# Designing an antibody against cold shock-like protein CspA

Our target is cold shock-like protein CspA: MTTGIVKWFNAEKGYGFILPDDGGKELFAHYSEIRSDGYKSLQQNQRVSFEVGQGPKGPSAKQIMILG

Our starting antibody Fv, with heavy (HC) and light (LC) chains each numbered sequentially: VH: QVQLVQSGAEVKKPGSSVKVSCKASGGSLLLNDVGWVRQAPGQGLEWVGSVMVYDGRTNYARKFQGRVTITADKSSNIAYMELTSLRFEDTAVYYCAREPELKESSNPGKANYFFDVWGQGTTVTVSS VL: QSALTQPPSASGSPGQSVTISCTGTYNDIGGYDYVSWYQQHAGKVPKLMIFEVKKRSSGVPDRFSGSKSGNTASLTVSGLQAEDEADYYCSSYIKSKKIYVFGGGTKLTVL

Computed backbone of the complex, before any changes:
Amino acid sequence: MTTGIVKWFNAEKGYGFILPDDGGKELFAHYSEIRSDGYKSLQQNQRVSFEVGQGPKGPSAKQIMILG
Amino acid sequence: QVQLVQSGAEVKKPGSSVKVSCKASGGSLLLNDVGWVRQAPGQGLEWVGSVMVYDGRTNYARKFQGRVTITADKSSNIAYMELTSLRFEDTAVYYCAREPELKESSNPGKANYFFDVWGQGTTVTVSS
Amino acid sequence: QSALTQPPSASGSPGQSVTISCTGTYNDIGGYDYVSWYQQHAGKVPKLMIFEVKKRSSGVPDRFSGSKSGNTASLTVSGLQAEDEADYYCSSYIKSKKIYVFGGGTKLTVL
Repeated sequence: MTTGIVKWFNAEKGYGFILPDDGGKELFAHYSEIRSDGYKSLQQNQRVSFEVGQGPKGPSAKQIMILG
Repeated sequence: QVQLVQSGAEVKKPGSSVKVSCKASGGSLLLNDVGWVRQAPGQGLEWVGSVMVYDGRTNYARKFQGRVTITADKSSNIAYMELTSLRFEDTAVYYCAREPELKESSNPGKANYFFDVWGQGTTVTVSS
Repeated sequence: QSALTQPPSASGSPGQSVTISCTGTYNDIGGYDYVSWYQQHAGKVPKLMIFEVKKRSSGVPDRFSGSKSGNTASLTVSGLQAEDEADYYCSSYIKSKKIYVFGGGTKLTVL
């Protein structure tokens, strides 16, 4: 399990980027990876947990959960 | 530099369908929206619809809803527009064009609601 | 869907300034900054000139400028040159409907 903060997320386009806490490169975040009971979106500066996976353009965040 | 290269001209009969392709070279379309804009002879530009390549989500102009299907194959870097039940008034040059990625905007994360790279156009002629 | 209204033609002599208008509604233009301008020479593909109302695309001379007031966007071409003779289209994104609309185009003639 990895944690980080949302750099930005555009709800209309359904994607954004996460800054991992370990200082690594930002990770692509698509709305389909957000594990939420409701609307699948993120807010700038939200804290999240995720698994690092591979996407078509490199590392991506998977199984994204919003932390309180 | 990203270039968009479209499939060749088509001559079709009324009632048939056409599928135009748009392939990017020199870069990826993965995080781009690809729009389709047509221009009938002597007429202006008309937006048909767009697809977000990564996830396949689409938006269509109301007049084409039900007759157009816009798709993308993210692994091959190609977008497609298919128009069915062709009419004489569908005779036009069909352009594909991309919206830049959100990271390329002057304010990252803000939408890029313009088309910065255009394909060469595909002439579709509907005649009997 | 609403269309954007442009004058069908405009003209000017070399060195003069010409302004092309593009009128829509609050949802088309007034409430948001999603206006773009495209130049199309005869037989050529459209080229982005201005985006976000007033920002010039890369390589576009600063004699091309954009603005808006209320529900009307304007493209101004100063120091008019022969190569500016082309069709000009405004476009806007309609956020509530997630669609684009184009103006009908303006044929700019350099006299």

The structures are predicted, and every verdict on binding comes from scoring their interfaces, not from measurement.

## Trial 1. HC L31F + Y54F + R57K

We begin with HC L31F + Y54F + R57K, which is inferior to the starting design by the score. Both phenylalanines keep their predecessors' contacts, around target Y15, F28 and H30. But HC R57, in CDR-H2, touched target Y31 and hydrogen-bonded to the backbone of target E12 and K13, whereas lysine only grazes E12. Losing arginine's multiple donors may matter, though we cannot separate the changes.

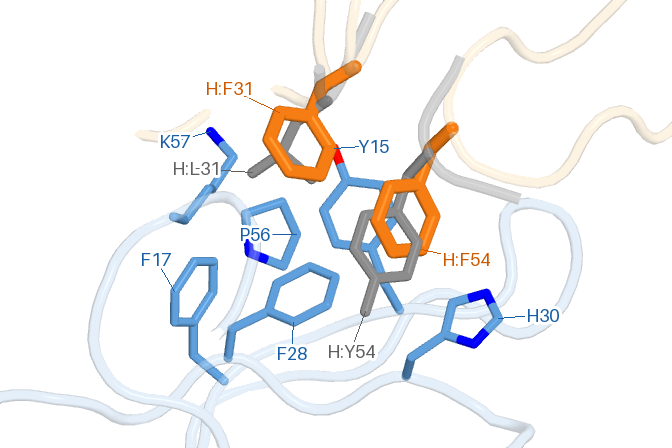
HC L31F + Y54F near target Y15, F28, H30 and P56, with old side chains gray, new ones orange and target residues blue. Each close-up shows one of several predicted models, with close polar atoms joined by dashes; a bond that most other predictions lack is treated as absent in the text.

## Trial 2. HC L30I

With HC L30I, predicted binding is stronger, and this becomes the current lead. In CDR-H1, leucine touched target P56 and K57. Isoleucine keeps only P56, but its neighbor HC L31 now reaches that proline too. Perhaps branching nearer the backbone settles the loop into a better fit.

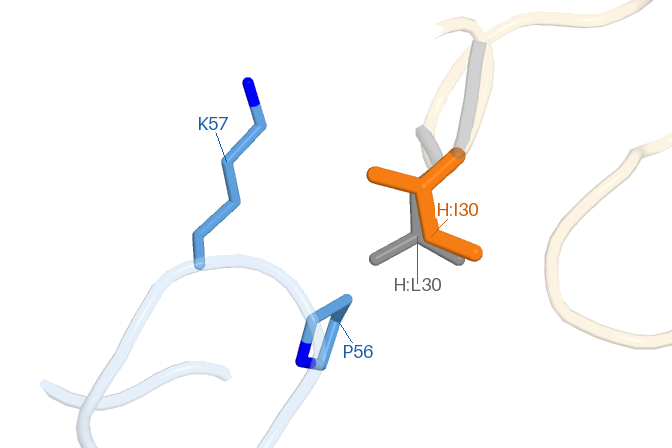
HC L30I beside target P56 and K57.

## Trial 3. HC L31F + Y54Q + Y113R

Next, HC L31F + Y54Q + Y113R is strongly disfavored by the calculation. In the current lead, HC L31 and Y54 share target F28 and P56, while HC Y113, in CDR-H3, hydrogen-bonds to target E12. The variant cannot be placed reliably on the target, so we have no new contacts to interpret.

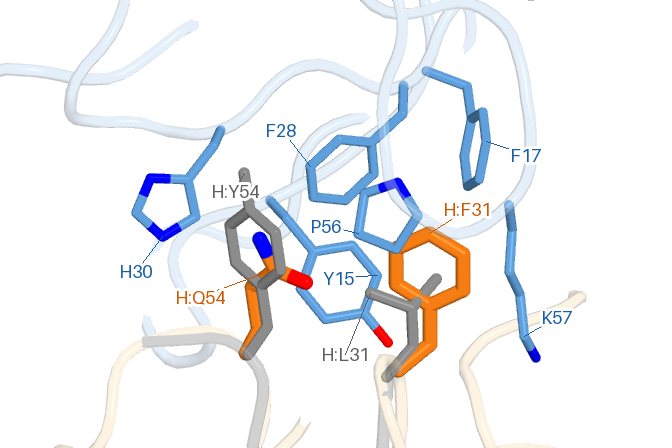
HC L31F + Y54Q near target Y15, F28, H30 and P56.

## Trial 4. HC L102D

HC L102D is predicted to destabilize the complex greatly. This CDR-H3 leucine nestles among target W8, N10, K13 and Y15, with a backbone hydrogen bond to Y15. Aspartate holds no lasting contact, presumably because a short, charged side chain is poorly suited to these aromatic surroundings.

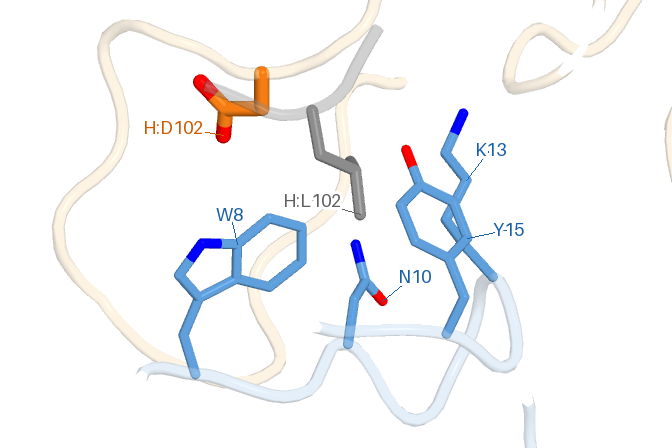
HC L102D with target W8, N10, K13 and Y15.

## Trial 5. HC L31W + K110I + Y113N

HC L31W + K110I + Y113N is computed to be highly unfavorable. Tryptophan keeps target F28 and K57 but loses Y15 and P56, while asparagine gives up the tyrosine's hydrogen bond to target E12. Either loss could contribute. HC position 110, in CDR-H3, only brushes target N10 before and after.

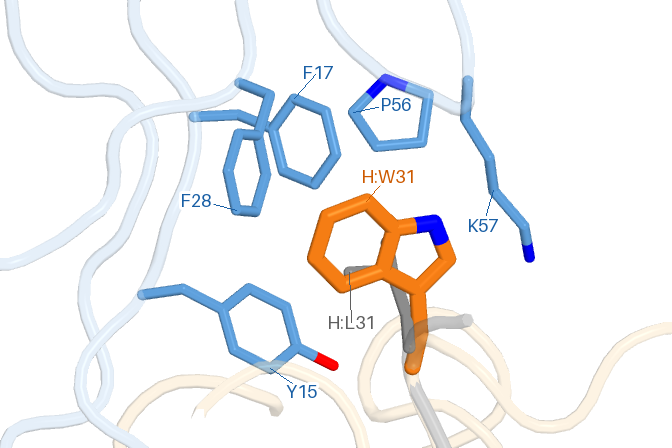
HC L31W near target Y15, F28, P56 and K57.

## Trial 6. HC N32S + P108N + G109P

HC N32S + P108N + G109P is far superior by the score, and we carry all three forward in the current lead. HC position 32 makes no steady contact either way, so look at CDR-H3. Asparagine rests against target Q44, which the old proline hardly reached. The new proline, replacing a glycine that skimmed target N10, lies against target W8 and bonds to N10 through its backbone.

New backbone hydrogen bonds also link HC E104 to target K7 and W8, and HC L31 to target Y15, although HC R57 loses its bond to target E12. Moving the proline may shape the loop to fit, but the credit belongs to the set.

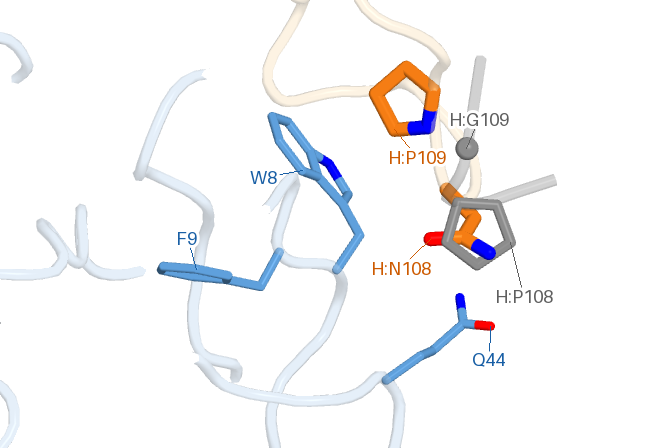
HC P108N + G109P near target W8, F9 and Q44.

## Trial 7. HC D33L + Y54F + A111R

For HC D33L + Y54F + A111R, predicted binding is weaker. Leucine removes the salt bridge from CDR-H1 to target K13. Arginine, in CDR-H3, adds one to target E12, and phenylalanine keeps the tyrosine's contacts. The new charge pair seemingly fails to repay what is lost.

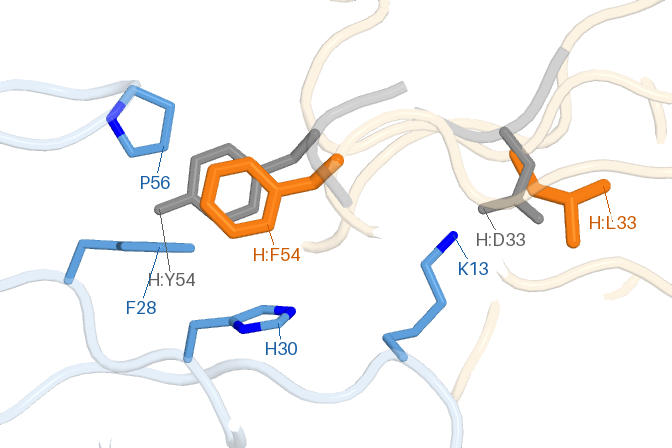
HC D33L + Y54F near target K13, F28, H30 and P56.

## Trial 8. HC R57T + K103D + A111L

The calculation heavily disfavors HC R57T + K103D + A111L. Threonine loses arginine's hold on target Y31 and the K13 backbone, and aspartate drops lysine's faint contact with target W8. Leucine extends alanine's contact with target K13 to N10 and E12. Losing the arginine is a plausible cost, though again it is not isolated.

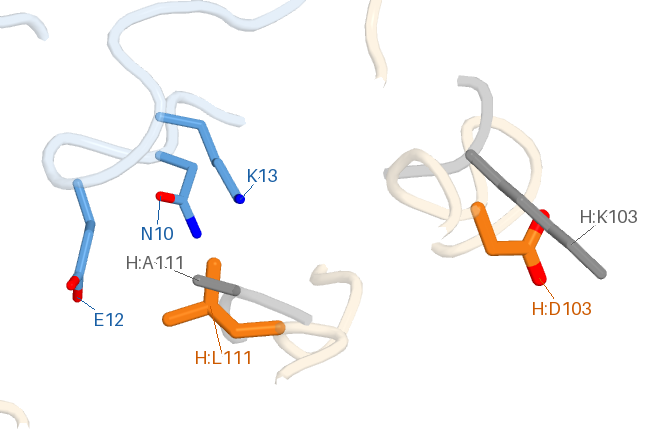
HC K103D + A111L near target N10, E12 and K13.

## Trial 9. HC L31R + Y54F + N108Q

HC L31R + Y54F + N108Q is computed to be unfavorable. Arginine reaches target F17, but brings its positive charge close to target K57, and both it and the phenylalanine lose target P56. These costs may outweigh the hydrogen bond that glutamine gains to target Q44.

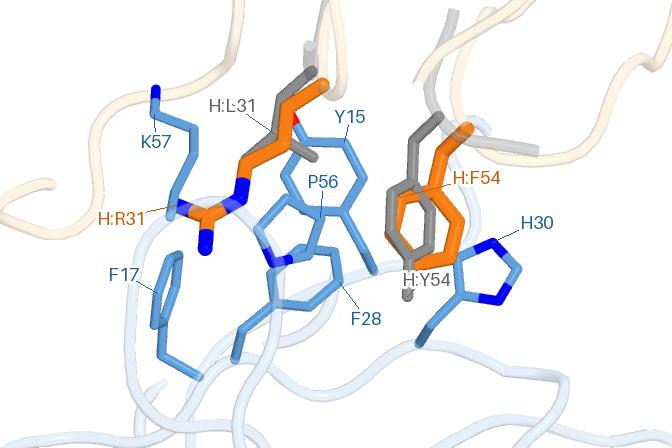
HC L31R + Y54F near target F17, F28, P56 and K57.

## Trial 10. HC P109F

With HC P109F, predicted binding is much weaker. Phenylalanine preserves the contact with target W8 and the backbone bond to target N10. Notice, however, that HC E104 loses its bond to W8 and its contacts with target F17 and E26. This suggests that proline's constrained backbone supports the rest of the loop.

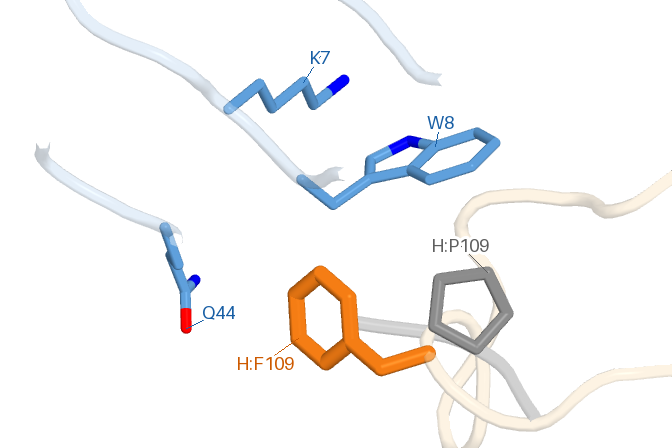
HC P109F near target K7, W8 and Q44.

## Trial 11. HC L31F + Y54F + LC K95I

HC L31F + Y54F + LC K95I is far inferior by the score. In CDR-L3, isoleucine still touches target E12 but cannot form lysine's salt bridge. HC F31 loses target P56, while HC F54 keeps the tyrosine's partners. The missing charge pair is a likely contributor, though untested alone.

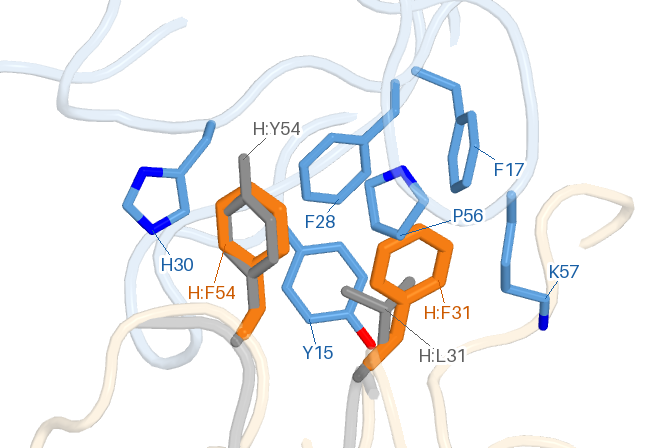
HC L31F + Y54F near target Y15, F28, H30 and P56.

## Trial 12. LC Y34N

LC Y34N leaves predicted binding about the same, so the current lead stands. This CDR-L1 tyrosine only grazes target E12, and asparagine has no steady contact. Apparently there is little here to lose.

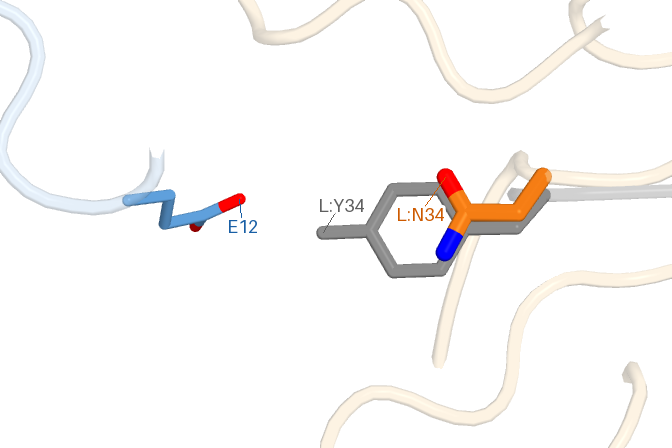
LC Y34N beside target E12.

## Trial 13. HC L102P

HC L102P is strongly disfavored by the calculation. Of leucine's partners, proline keeps only target W8. The backbone bond to target Y15 disappears, and HC E104 loses contacts too. Proline is nonpolar, but has less reach and no backbone NH, so hydrophobicity alone seems insufficient here.

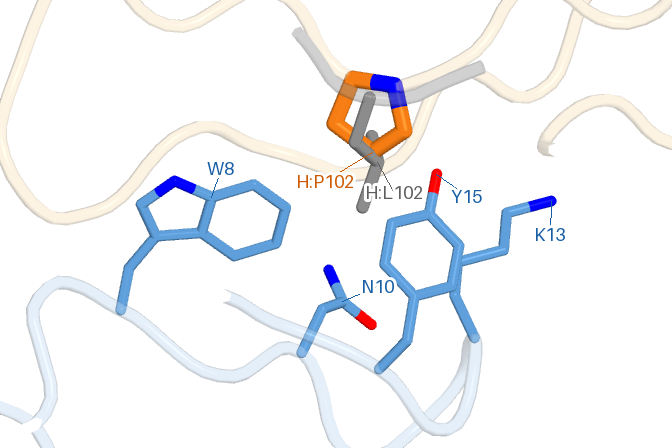
HC L102P with target W8, N10, K13 and Y15.

## Trial 14. HC L31S

HC L31S is predicted to destabilize the complex. Serine retains target Y15, including the backbone bond, but loses F28, P56 and K57. We can infer that leucine's value lies in spanning this patch with a nonpolar side chain.

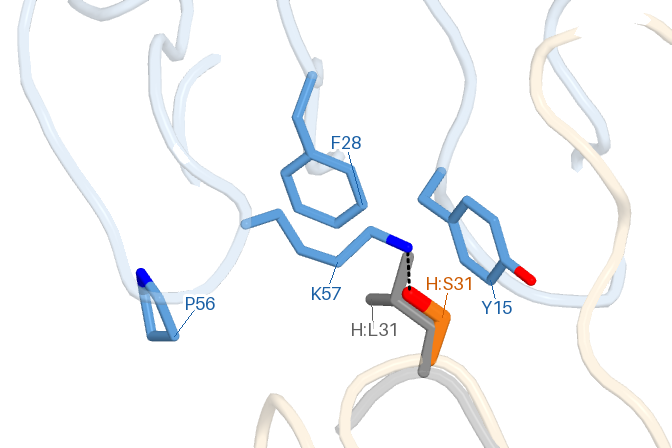
HC L31S with target Y15, F28, P56 and K57.

## Trial 15. LC R56Y

LC R56Y is essentially neutral by the score and is not kept. Neither residue at this CDR-L2 position makes steady contact with the target, which probably explains the indifference.

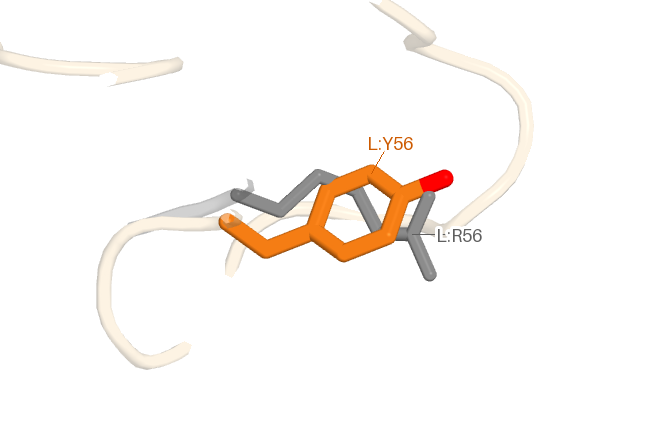
LC R56Y, with no target residue close enough to draw.

## Trial 16. HC D33H

The calculation disfavors HC D33H. Aspartate's salt bridge with target K13 gives way to a glancing contact, and HC L31 loses its backbone bond to target Y15. Like leucine earlier, histidine lacks the negative charge that this lysine appears to prefer.

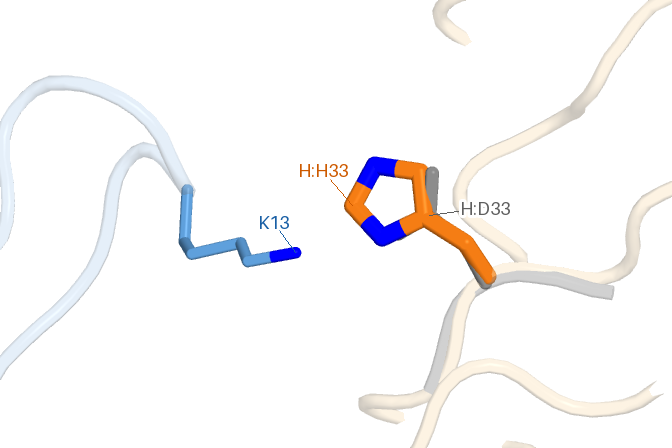
HC D33H beside target K13.

## Trial 17. HC Y54N

HC Y54N is computed to be very unfavorable. Asparagine hydrogen-bonds to target H30, but gives up the CDR-H2 tyrosine's packing against target F28, H30 and P56. HC L31 and M52 also lose interactions with target Y15. A small polar group seems a poor substitute for a broad ring.

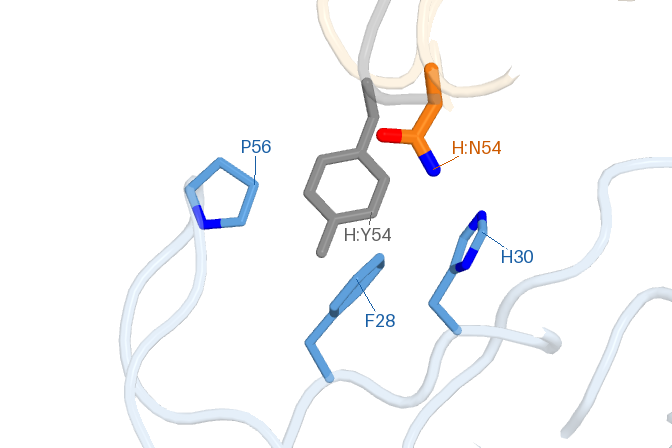
HC Y54N with target F28, H30 and P56.

## Trial 18. HC N108D

With HC N108D, predicted binding is practically unchanged, and we keep asparagine. The similarly shaped aspartate rests against target Q44 just as asparagine does, suggesting that this contact tolerates a negative charge.

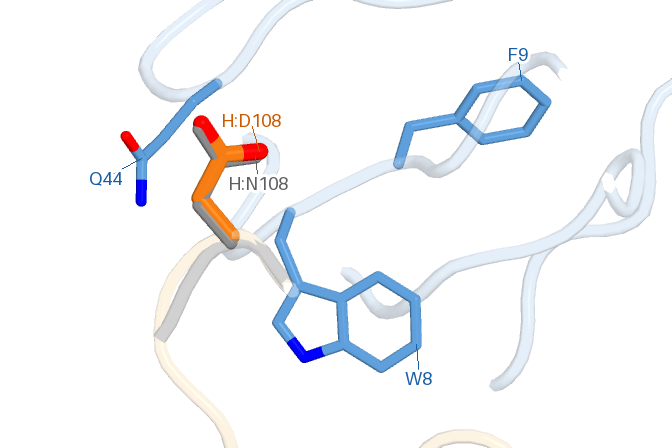
HC N108D near target W8, F9 and Q44.

## What this target wants

Our best design comes from trial 6 and carries HC L30I + N32S + P108N + G109P. It is far superior to the start by the score, with a confidently predicted interface.

Its sequence is: VH: QVQLVQSGAEVKKPGSSVKVSCKASGGSLILSDVGWVRQAPGQGLEWVGSVMVYDGRTNYARKFQGRVTITADKSSNIAYMELTSLRFEDTAVYYCAREPELKESSNNPKANYFFDVWGQGTTVTVSS VL: QSALTQPPSASGSPGQSVTISCTGTYNDIGGYDYVSWYQQHAGKVPKLMIFEVKKRSSGVPDRFSGSKSGNTASLTVSGLQAEDEADYYCSSYIKSKKIYVFGGGTKLTVL

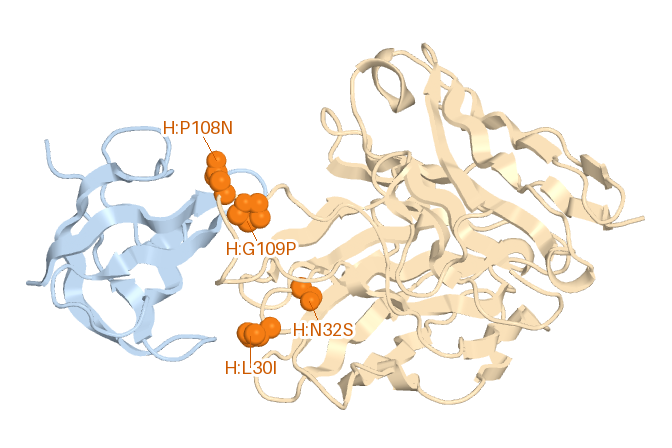
The final complex, with the target pale blue, the binder pale orange and side chains that differ from the start as orange spheres.

The predictions favor nonpolar cover for the target's aromatic surface: leucine at HC 102 between target W8 and Y15, leucine at HC 31 across target Y15, F28 and P56, and isoleucine at HC 30 against P56. HC 54 appears to need a ring against target F28 and H30. Phenylalanine there appears only in disfavored combinations, so tyrosine is the supported choice. Proline at HC 109 is favored beside target W8, probably for the loop shape it sets.

Around this core, the predictions favor complementary charges and hydrogen bonds, most clearly HC D33 opposite target K13. Evidence from combined changes also supports keeping HC R57 at the target backbone, and HC Y113 and LC K95 at target E12. HC E99 and E101 pair with target K13 and K57, but remain untested. LC 34, LC 56 and HC 108 tolerate the single replacements tried.

What the calculations suggest avoiding is trading the nonpolar core for small polar residues, breaking the salt bridges, or disturbing the backbone hydrogen bonds of CDR-H3.